# Variants of a helical minibinder against a Bacteroidota ATPase

A phenylalanine, set in a helix just after a proline, lends its aromatic ring to the site considered here. The target was an ATPase from a Bacteroidota bacterium, and the sequence used may represent one domain of it. Nothing was measured: the structures were computed, and every statement about binding was inferred from them.

Target sequence: MGTIKQEHFIKAPAEDIYNALVNPFAIELWSGYPARMSEEEGSEFEIWEGDIAGRNLKFEKNRMIQQEWYFGEQEESSVVTIWLYKEKKGTRIKLEHTHVPDSEMEEMEKGWKRYYFDALKHYFEE

Starting binder sequence: MSEILIRLLREFSSPEALLAYLKSTGSSPEAREAIRAVLRVLERRERFLEQRREFRRRRRRRR

Co-folded model of the target and the binder:
């Protein structure tokens, strides 16, 4: 199992980026698919037709979101943490995704960039 | 995506409610662009539901 760490920058306020991650209508707008999501600790979520599914663990309003992502049977929970840092011209975003199965590492690393953060960036900047 | 639409998403989580609000508040170019974006979402939602009936996949829940 491995850990993915990425950093991204989006020209949008942190408040808007945070809302785009927890509001299911906003997720539908940037992802292209209906989503099940709520800003409640312990709630389950699904995005991209259930290709990504999991449970919300912790929220810090406009600053941090933490989720367990399901990979089937695993001894260790796979945990995604997204931090938002407000800057003058936008928001710096730090991603940490722990306990990713080794067989999924390359595809997940590319997917975070290509399908998740590039979509989110397009949503705010284009 | 329209800055107006993005900011209104802080107050609306339903495309139907946001559409009704936008139609009631004016005809500005920004409002018309937002209306078009919401209509696109509703059209995609309909197509997504059609495709989902044909096949689906999900990650298994961890125990």
């Amino acid at each position: 199992m491995g850990t993915i760490k990425q950093e991204h920058f989006i020209k949008a306020p942190a408040e808007d980026i945070y809302n785009a991650l927890v509001n299911p209508f906003a997720i539908e707008l940037w992802s292209g698919y209906p989503a099940r999501m709520s800003e409640e600790e312990g709630s389950e979520f699904e995005i991209w037709e259930g290709d990504i599914a999991g449970r919300n663990l912790k929220f810090e309003k406009n600053r941090m979101i933490q989720q367990e992502w399901y990979f089937g049977e695993q001894e260790e929970s796979s945990v995604v943490t997204i931090w938002l840092y407000k800057e003058k011209k936008g928001t710096r975003i730090k991603l940490e995704h722990t306990h990713v199965p080794d067989s999924e590492m390359e595809e997940m690393e590319k997917g975070w960039k290509r399908y998740y953060f590039d979509a989110l960036k397009h949503y705010f900047e284009e | 995506m329209s800055e107006i639409l993005i900011r209104l998403l802080r107050e609306f989580s339903s495309p139907e409610a946001l559409l009704a609000y936008l139609k009631s508040t004016g005809s500005s170019p920004e409002a018309r662009e937002a209306i078009r974006a919401v209509l696109r979402v509703l059209e995609r939602r309909e197509r997504f539901l059609e495709q989902r009936r044909e096949f689906r996949r999900r990650r298994r829940r961890r125990r």

The 63-residue binder had three helices and an arginine-rich tail, and at the outset it could not be placed on the target with confidence. Each variant was made from the best design so far, called the current lead, and compared with it. Edited residues always belong to the binder.

## The binder's helices and loops

Consider tryptophan in place of Phe12, tyrosine in place of Leu18, glutamate in place of Arg57 and methionine in place of Arg58, which together tended to worsen predicted binding. The edits enlarged side chains in a loop and the second helix and reduced the tail's positive charge. Neither design had a reliable placement, so contacts could not explain the loss.

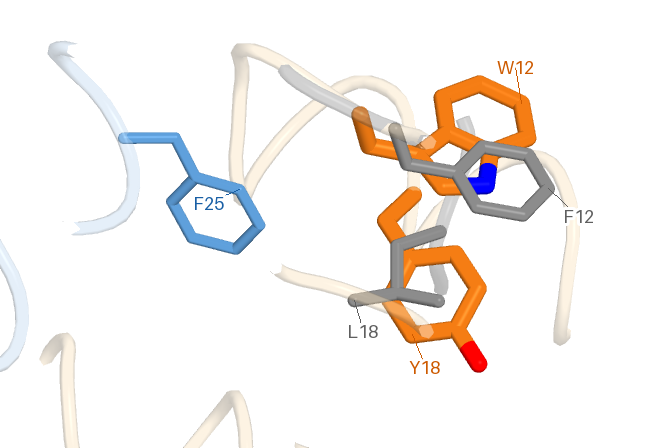
Trp12 and Tyr18 with target Phe25; in close-ups, old side chains are gray, new ones orange and target residues blue. Only one of the repeated predictions is pictured each time, with dashes for its possible hydrogen bonds; the description keeps to bonds found in a majority of the models.

The modelled interaction made by the variant with phenylalanine in place of both Leu9 and Leu18 lost strength against the current lead. Rings in the first and second helices kept these positions hydrophobic but changed their bulk and shape. The binder's position remained uncertain.

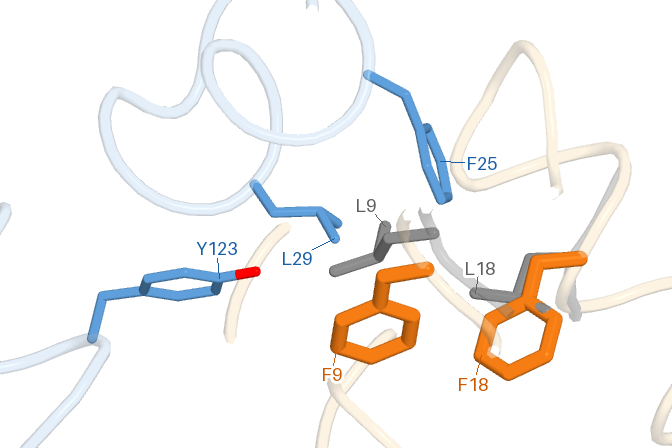
Phenylalanine in place of Leu9 and Leu18, with target Phe25, Leu29 and Tyr123.

It seemed that the variant with lysine in place of Ala37 would bind about as strongly as the current lead, according to the prediction. Lysine, like alanine, is comfortable in a helix, which may be why the third helix tolerated it. No dependable contacts emerged, and the edit was not kept.

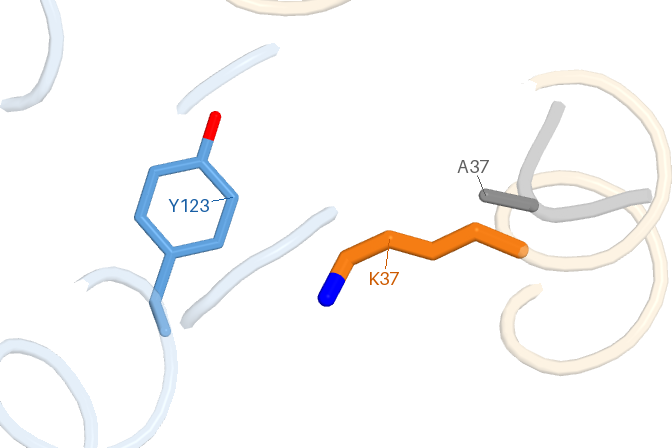
Lysine in place of Ala37, with target Tyr123.

Given tyrosine in place of Arg10, alanine in place of Pro15, phenylalanine in place of Leu18 and methionine in place of Arg62, the model expected diminished binding. The edits spanned the first two helices and the tail, and without a settled complex none could be singled out.

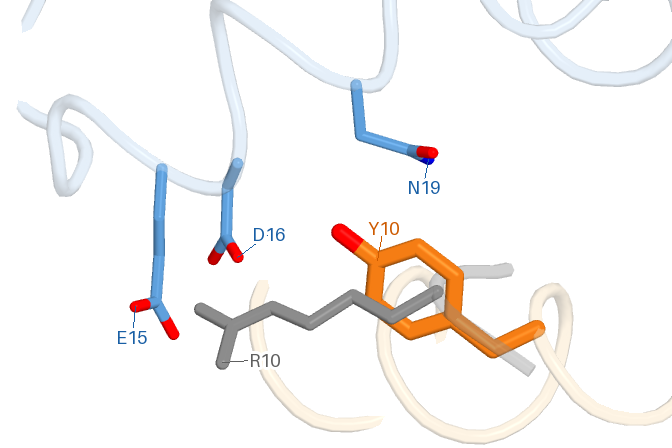
Tyrosine in place of Arg10, with target Glu15, Asp16 and Asn19.

Phenylalanine in place of Arg10, taken alone, tended to worsen predicted binding. The site is partly acidic, so exchanging a positive charge on the first helix for a nonpolar ring may have cost some attraction. The docking was too uncertain to confirm this.

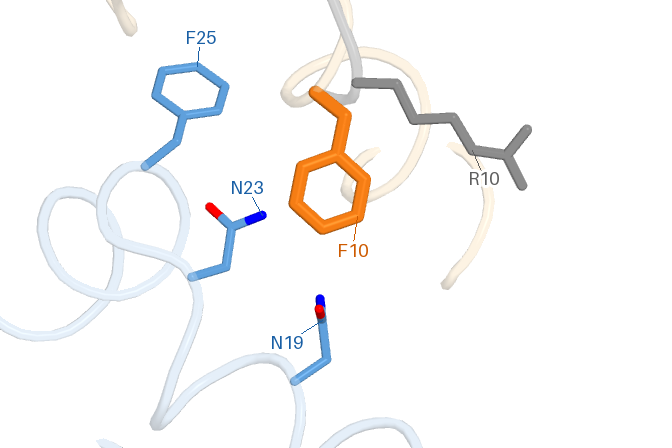
Phenylalanine in place of Arg10, with target Asn19, Asn23 and Phe25.

With lysine in place of Arg10, tyrosine in place of both Phe12 and Arg59, and methionine in place of Arg61, the computed interaction lost strength. The first two edits were conservative, whereas the others removed charges from the tail. No trustworthy contacts distinguished their effects.

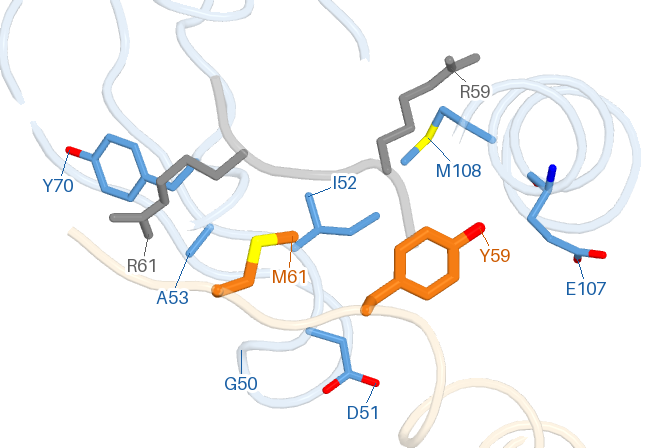
Tyr59 and Met61, with target residues including Asp51, Ile52, Tyr70 and Met108.

The variant with glutamine in place of Arg45, isoleucine in place of Phe48 and histidine in place of both Arg58 and Arg59 seemed, in the model, to bind less strongly than the current lead. It shed an aromatic ring from the third helix and positive charge from both that helix and the tail. Its placement was again unresolved.

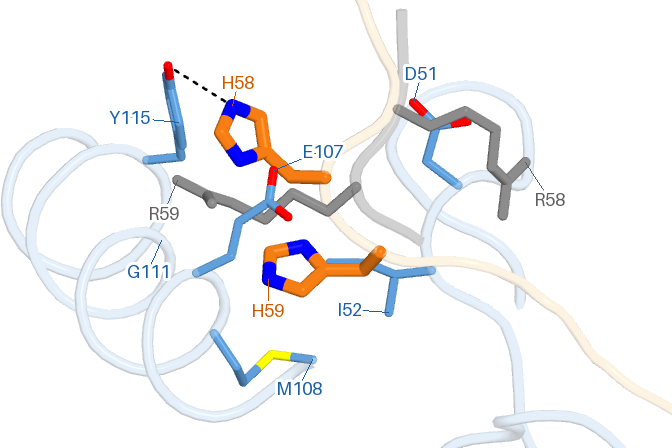
Histidine in place of Arg58 and Arg59, with target residues including Asp51, Glu107 and Tyr115.

Given valine in place of Ile6 and alanine in place of Leu18, expected binding was diminished. Both edits trimmed hydrophobic side chains, in the first and second helices respectively. Less nonpolar surface was a plausible cause, although no reliable interface supported that reading.

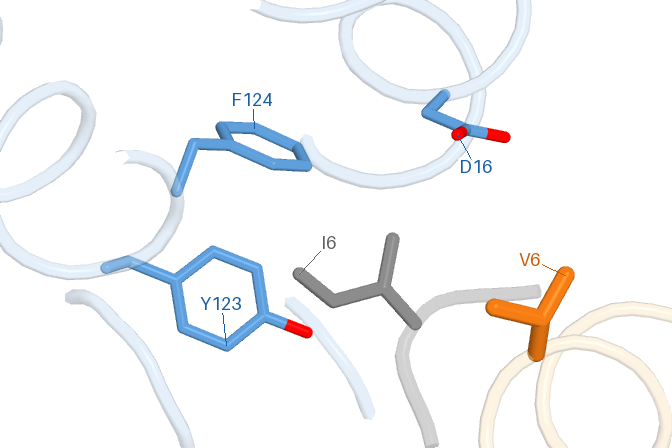
Valine in place of Ile6, with target Asp16, Tyr123 and Phe124.

Consider next proline in place of Leu9 and tyrosine in place of Phe12, which tended to worsen modelled binding. Proline lacks the amide hydrogen that a helix needs and may have distorted the first helix. The loop edit could also have contributed, and the binder still had no definite position.

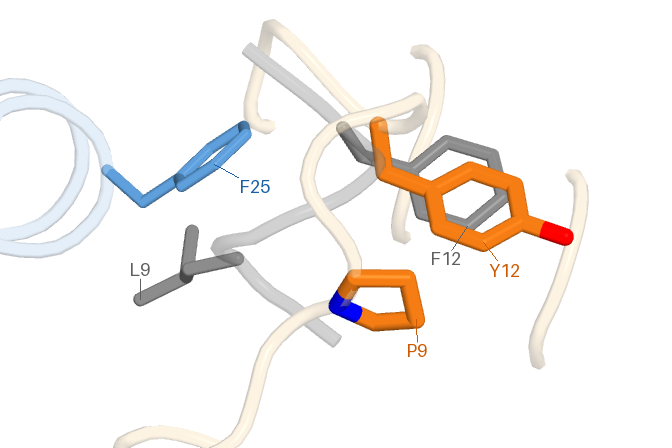
Pro9 and Tyr12, with target Phe25.

The predicted interaction of the variant with leucine in place of Arg10, Ser13 and Arg57, and alanine in place of Val41, lost strength against the current lead. Three polar positions became nonpolar while a side chain on the third helix shrank. Contacts offered no explanation, and the starting design remained the current lead.

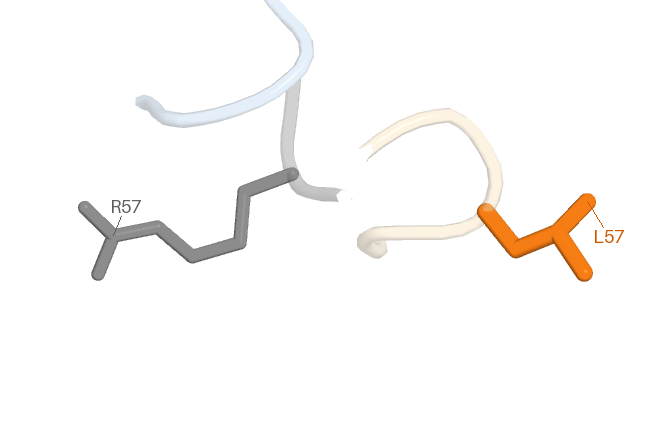
Leucine in place of Arg57, with no target residue near enough to be drawn.

## The C-terminal tail

It seemed that the variant with tryptophan in place of Arg62 would bind more strongly than the current lead, by prediction. The arginine had no reliable partners, but the tryptophan settled against target Trp48, Ile52, Trp69, Met108, Gly111, Tyr115 and Tyr116. A broad, rigid indole suits such aromatic and aliphatic surroundings far better than a charged group, and it probably anchored the tail. The earlier methionine here had lacked a ring and had come with other edits. Trp62 was carried forward.

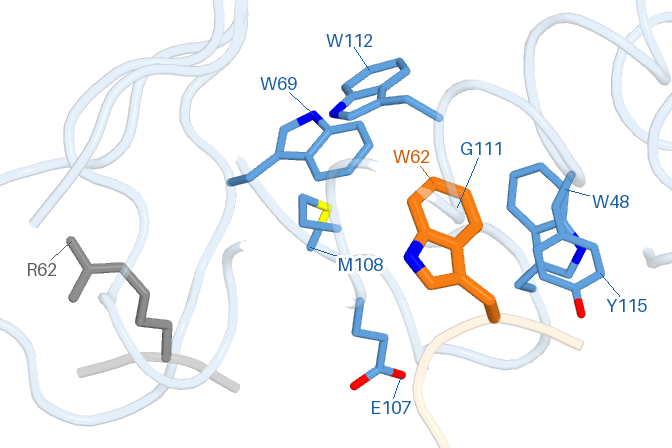
Tryptophan in place of Arg62, with target residues including Trp48, Trp69, Met108 and Tyr115.

Given proline in place of the neighbouring Arg61, the model expected improved binding. The arginine had hydrogen-bonded to the backbone of target Asp51, rested against Phe71 and formed a salt bridge with Glu104. Proline gave these up and lay against target Tyr33, Trp48 and Asp51, while binder Arg44 gained contact with target Gly32. A shift in how the tail and third helix sat may have outweighed the lost polar bonds. This variant became the current lead.

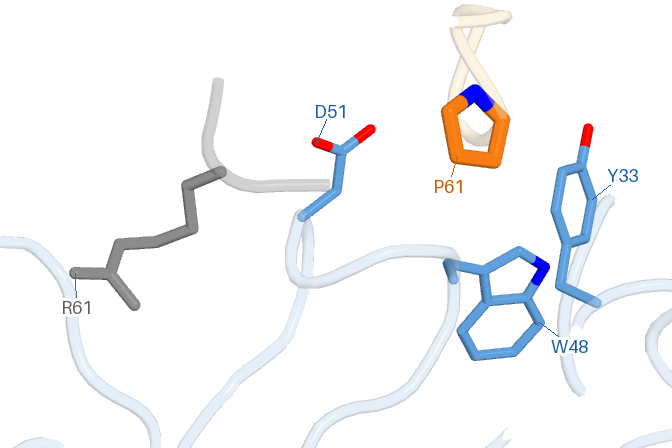
Proline in place of Arg61, with target Tyr33, Trp48 and Asp51.

## The helical face and its flanking loops

Aspartate in place of Arg10, together with leucine in place of Pro15, tended to worsen predicted binding greatly. Arg10 had formed a salt bridge with target Asp16, and Pro15, in the second helix, had leaned on target Phe25. The variant could no longer be docked with confidence. Setting one carboxylate opposite another probably hurt, but the leucine's share could not be separated, and both edits were discarded.

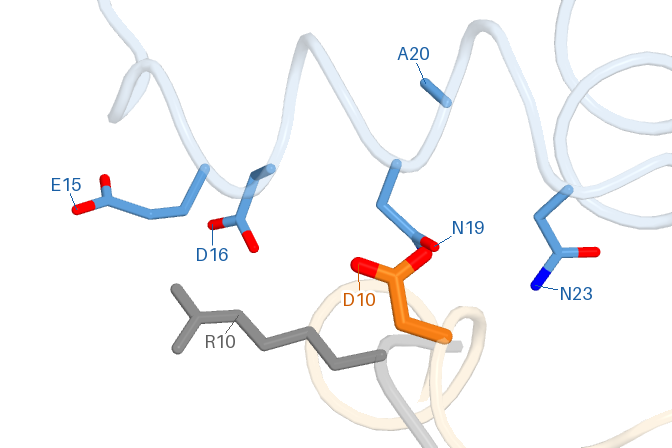
Aspartate in place of Arg10, with target residues including Glu15, Asp16 and Asn19.

With lysine in place of both Ala37 and Arg44, arginine in place of Gln51 and glutamate in place of Arg59, the modelled interaction gained strength over the current lead. On the third helix, Arg44 had simply rested against target Gly32, whereas Lys44 hydrogen-bonded to its backbone, a natural partner for an amino group. Binder positions 37 and 51 had no persistent target contact before or after, and position 59 lost a glancing one with target Tyr33. The new bond may have helped, but it was not tested separately. All four edits were kept.

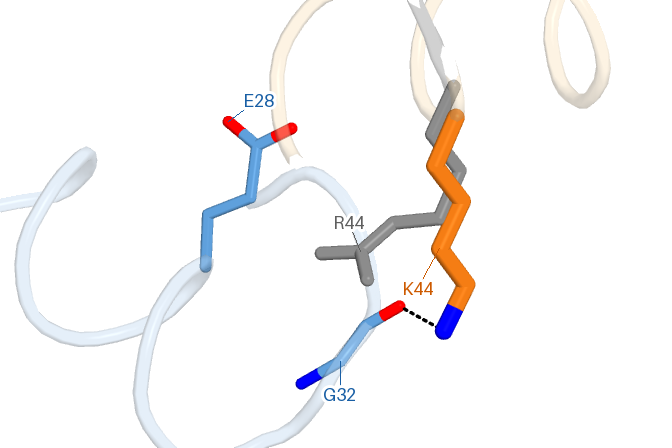
Lysine in place of Arg44, with target Glu28 and Gly32.

The variant with isoleucine in place of Leu8 and glycine in place of Leu9 seemed, in the model, to bind far less strongly than the current lead. Leu8 had made no lasting target contact. Leu9, however, had pressed against target Ala26 while its backbone hydrogen-bonded to Asn19 and Asn23. The variant had no reliable placement, and these earlier contacts made the glycine the likelier cause.

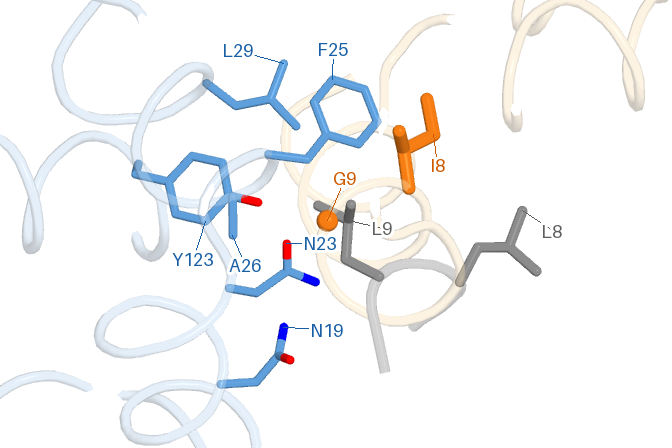
Gly9 and Ile8, with target residues including Asn19, Asn23 and Ala26.

Given proline in place of Met1 and isoleucine in place of Leu8, expected binding was sharply diminished. Met1, just ahead of the first helix, had lain against target Leu29 and Tyr123 and made main-chain hydrogen bonds with Tyr123 and Glu126. Proline has less reach and a constrained backbone, so it may have disturbed both kinds of contact. The binder's position became uncertain, though a contribution from Ile8 could not be excluded.

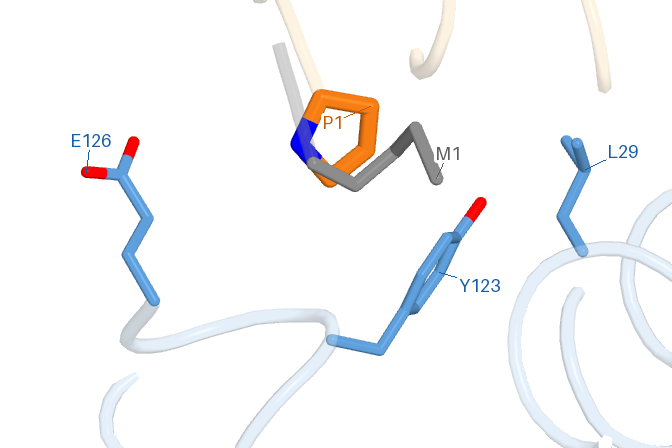
Proline in place of Met1, with target Leu29, Tyr123 and Glu126.

Consider glycine in place of Leu9 and arginine in place of Leu39, which tended to worsen computed binding severely. Leu39, on the third helix, had not engaged the target consistently, so any effect of a charge there was probably indirect, perhaps through the binder's fold. The side chain that had met target Ala26 was again gone, as was any dependable docking.

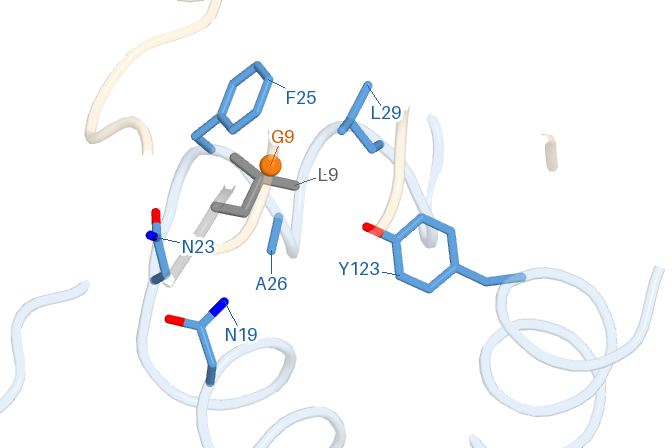
Glycine in place of Leu9, with target residues including Phe25, Ala26 and Leu29.

The predicted interaction made by the variant with only glycine in place of Leu9 lost much of its strength against the current lead. This edit was therefore enough to unsettle the complex. Glycine can still make backbone hydrogen bonds, but it offers target Ala26 no side chain and tends to loosen helices. Leucine probably both fitted the surface and held the backbone ready for target Asn19 and Asn23, a view consistent with the earlier losses involving phenylalanine and proline here.

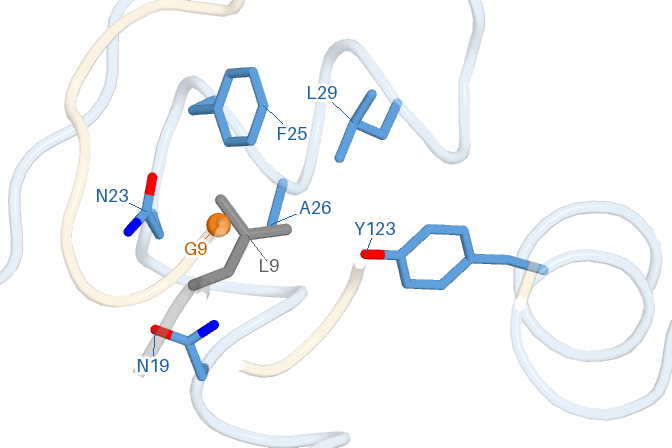
Glycine alone in place of Leu9, with target residues including Asn19, Asn23 and Ala26.

It seemed that the variant with isoleucine in place of Phe48 and arginine in place of Pro61 would bind more strongly than the current lead, as modelled. On the third helix, Ile48 kept the phenylalanine's contacts with target Tyr33 and Pro34 but not with Glu49. Pro61 had by then only grazed target Asp51, whereas the restored arginine rested against it, without recovering its salt bridge to Glu104. Neither edit could be credited alone. Arginine had earlier been bettered by proline, and Ile48 had appeared in a losing variant, so their value probably depended on context. Both edits were kept.

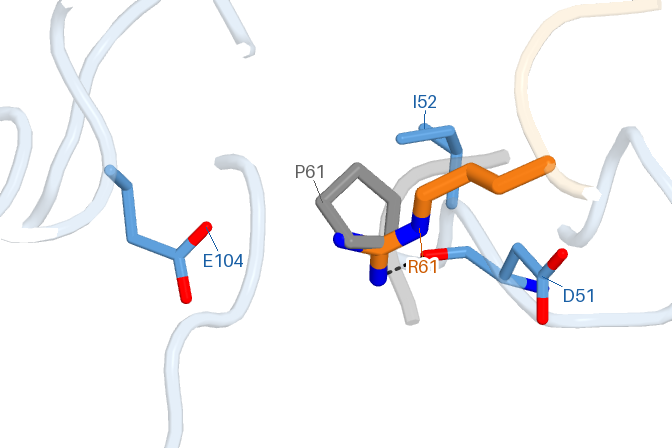
Arginine in place of Pro61, with target Asp51, Ile52 and Glu104.

## The interface as a whole

That variant was the best overall, with a confidently modelled interface and far better predicted binding than the start. It differed from the starting design by Lys37, Lys44, Ile48, Arg51, Glu59 and Trp62.

Final binder sequence: MSEILIRLLREFSSPEALLAYLKSTGSSPEAREAIRKVLRVLEKRERILERRREFRRRERRWR

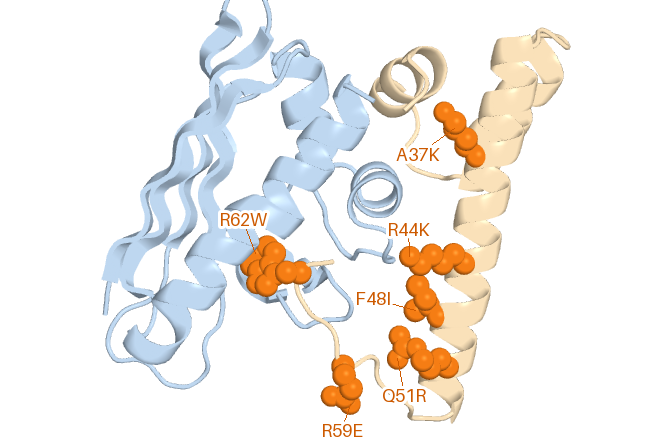
The final complex, with the target pale blue, the binder pale orange and side chains that differ from the start as orange spheres.

The predictions favored a large aromatic side chain at binder position 62, against the hydrophobic patch around target Trp48, Trp69 and Tyr115. At the other end, they favored leucine at position 9, meeting target Ala26 with its backbone bonded to Asn19 and Asn23. Nonpolar side chains filled out the interface, although their individual worth was not isolated: binder Met1 and Ile6 lay by target Tyr123, binder Pro15, Leu18, Val38 and Val41 gathered around target Phe25, and binder Ile48 met target Tyr33 and Pro34.

Basic side chains suited the polar parts of the site. In the final model, binder Arg10, Arg45 and Arg51 formed salt bridges with target Asp16, Glu28 and Glu49 respectively, and binder Lys44 bonded to the backbone of target Gly32. Position 61 accepted proline or arginine, depending on its surroundings. The predictions argued most clearly against glycine at position 9 and against phenylalanine in place of Arg10. Less directly, they disfavored an acid at position 10, proline at position 1 or 9, and replacement of Leu18.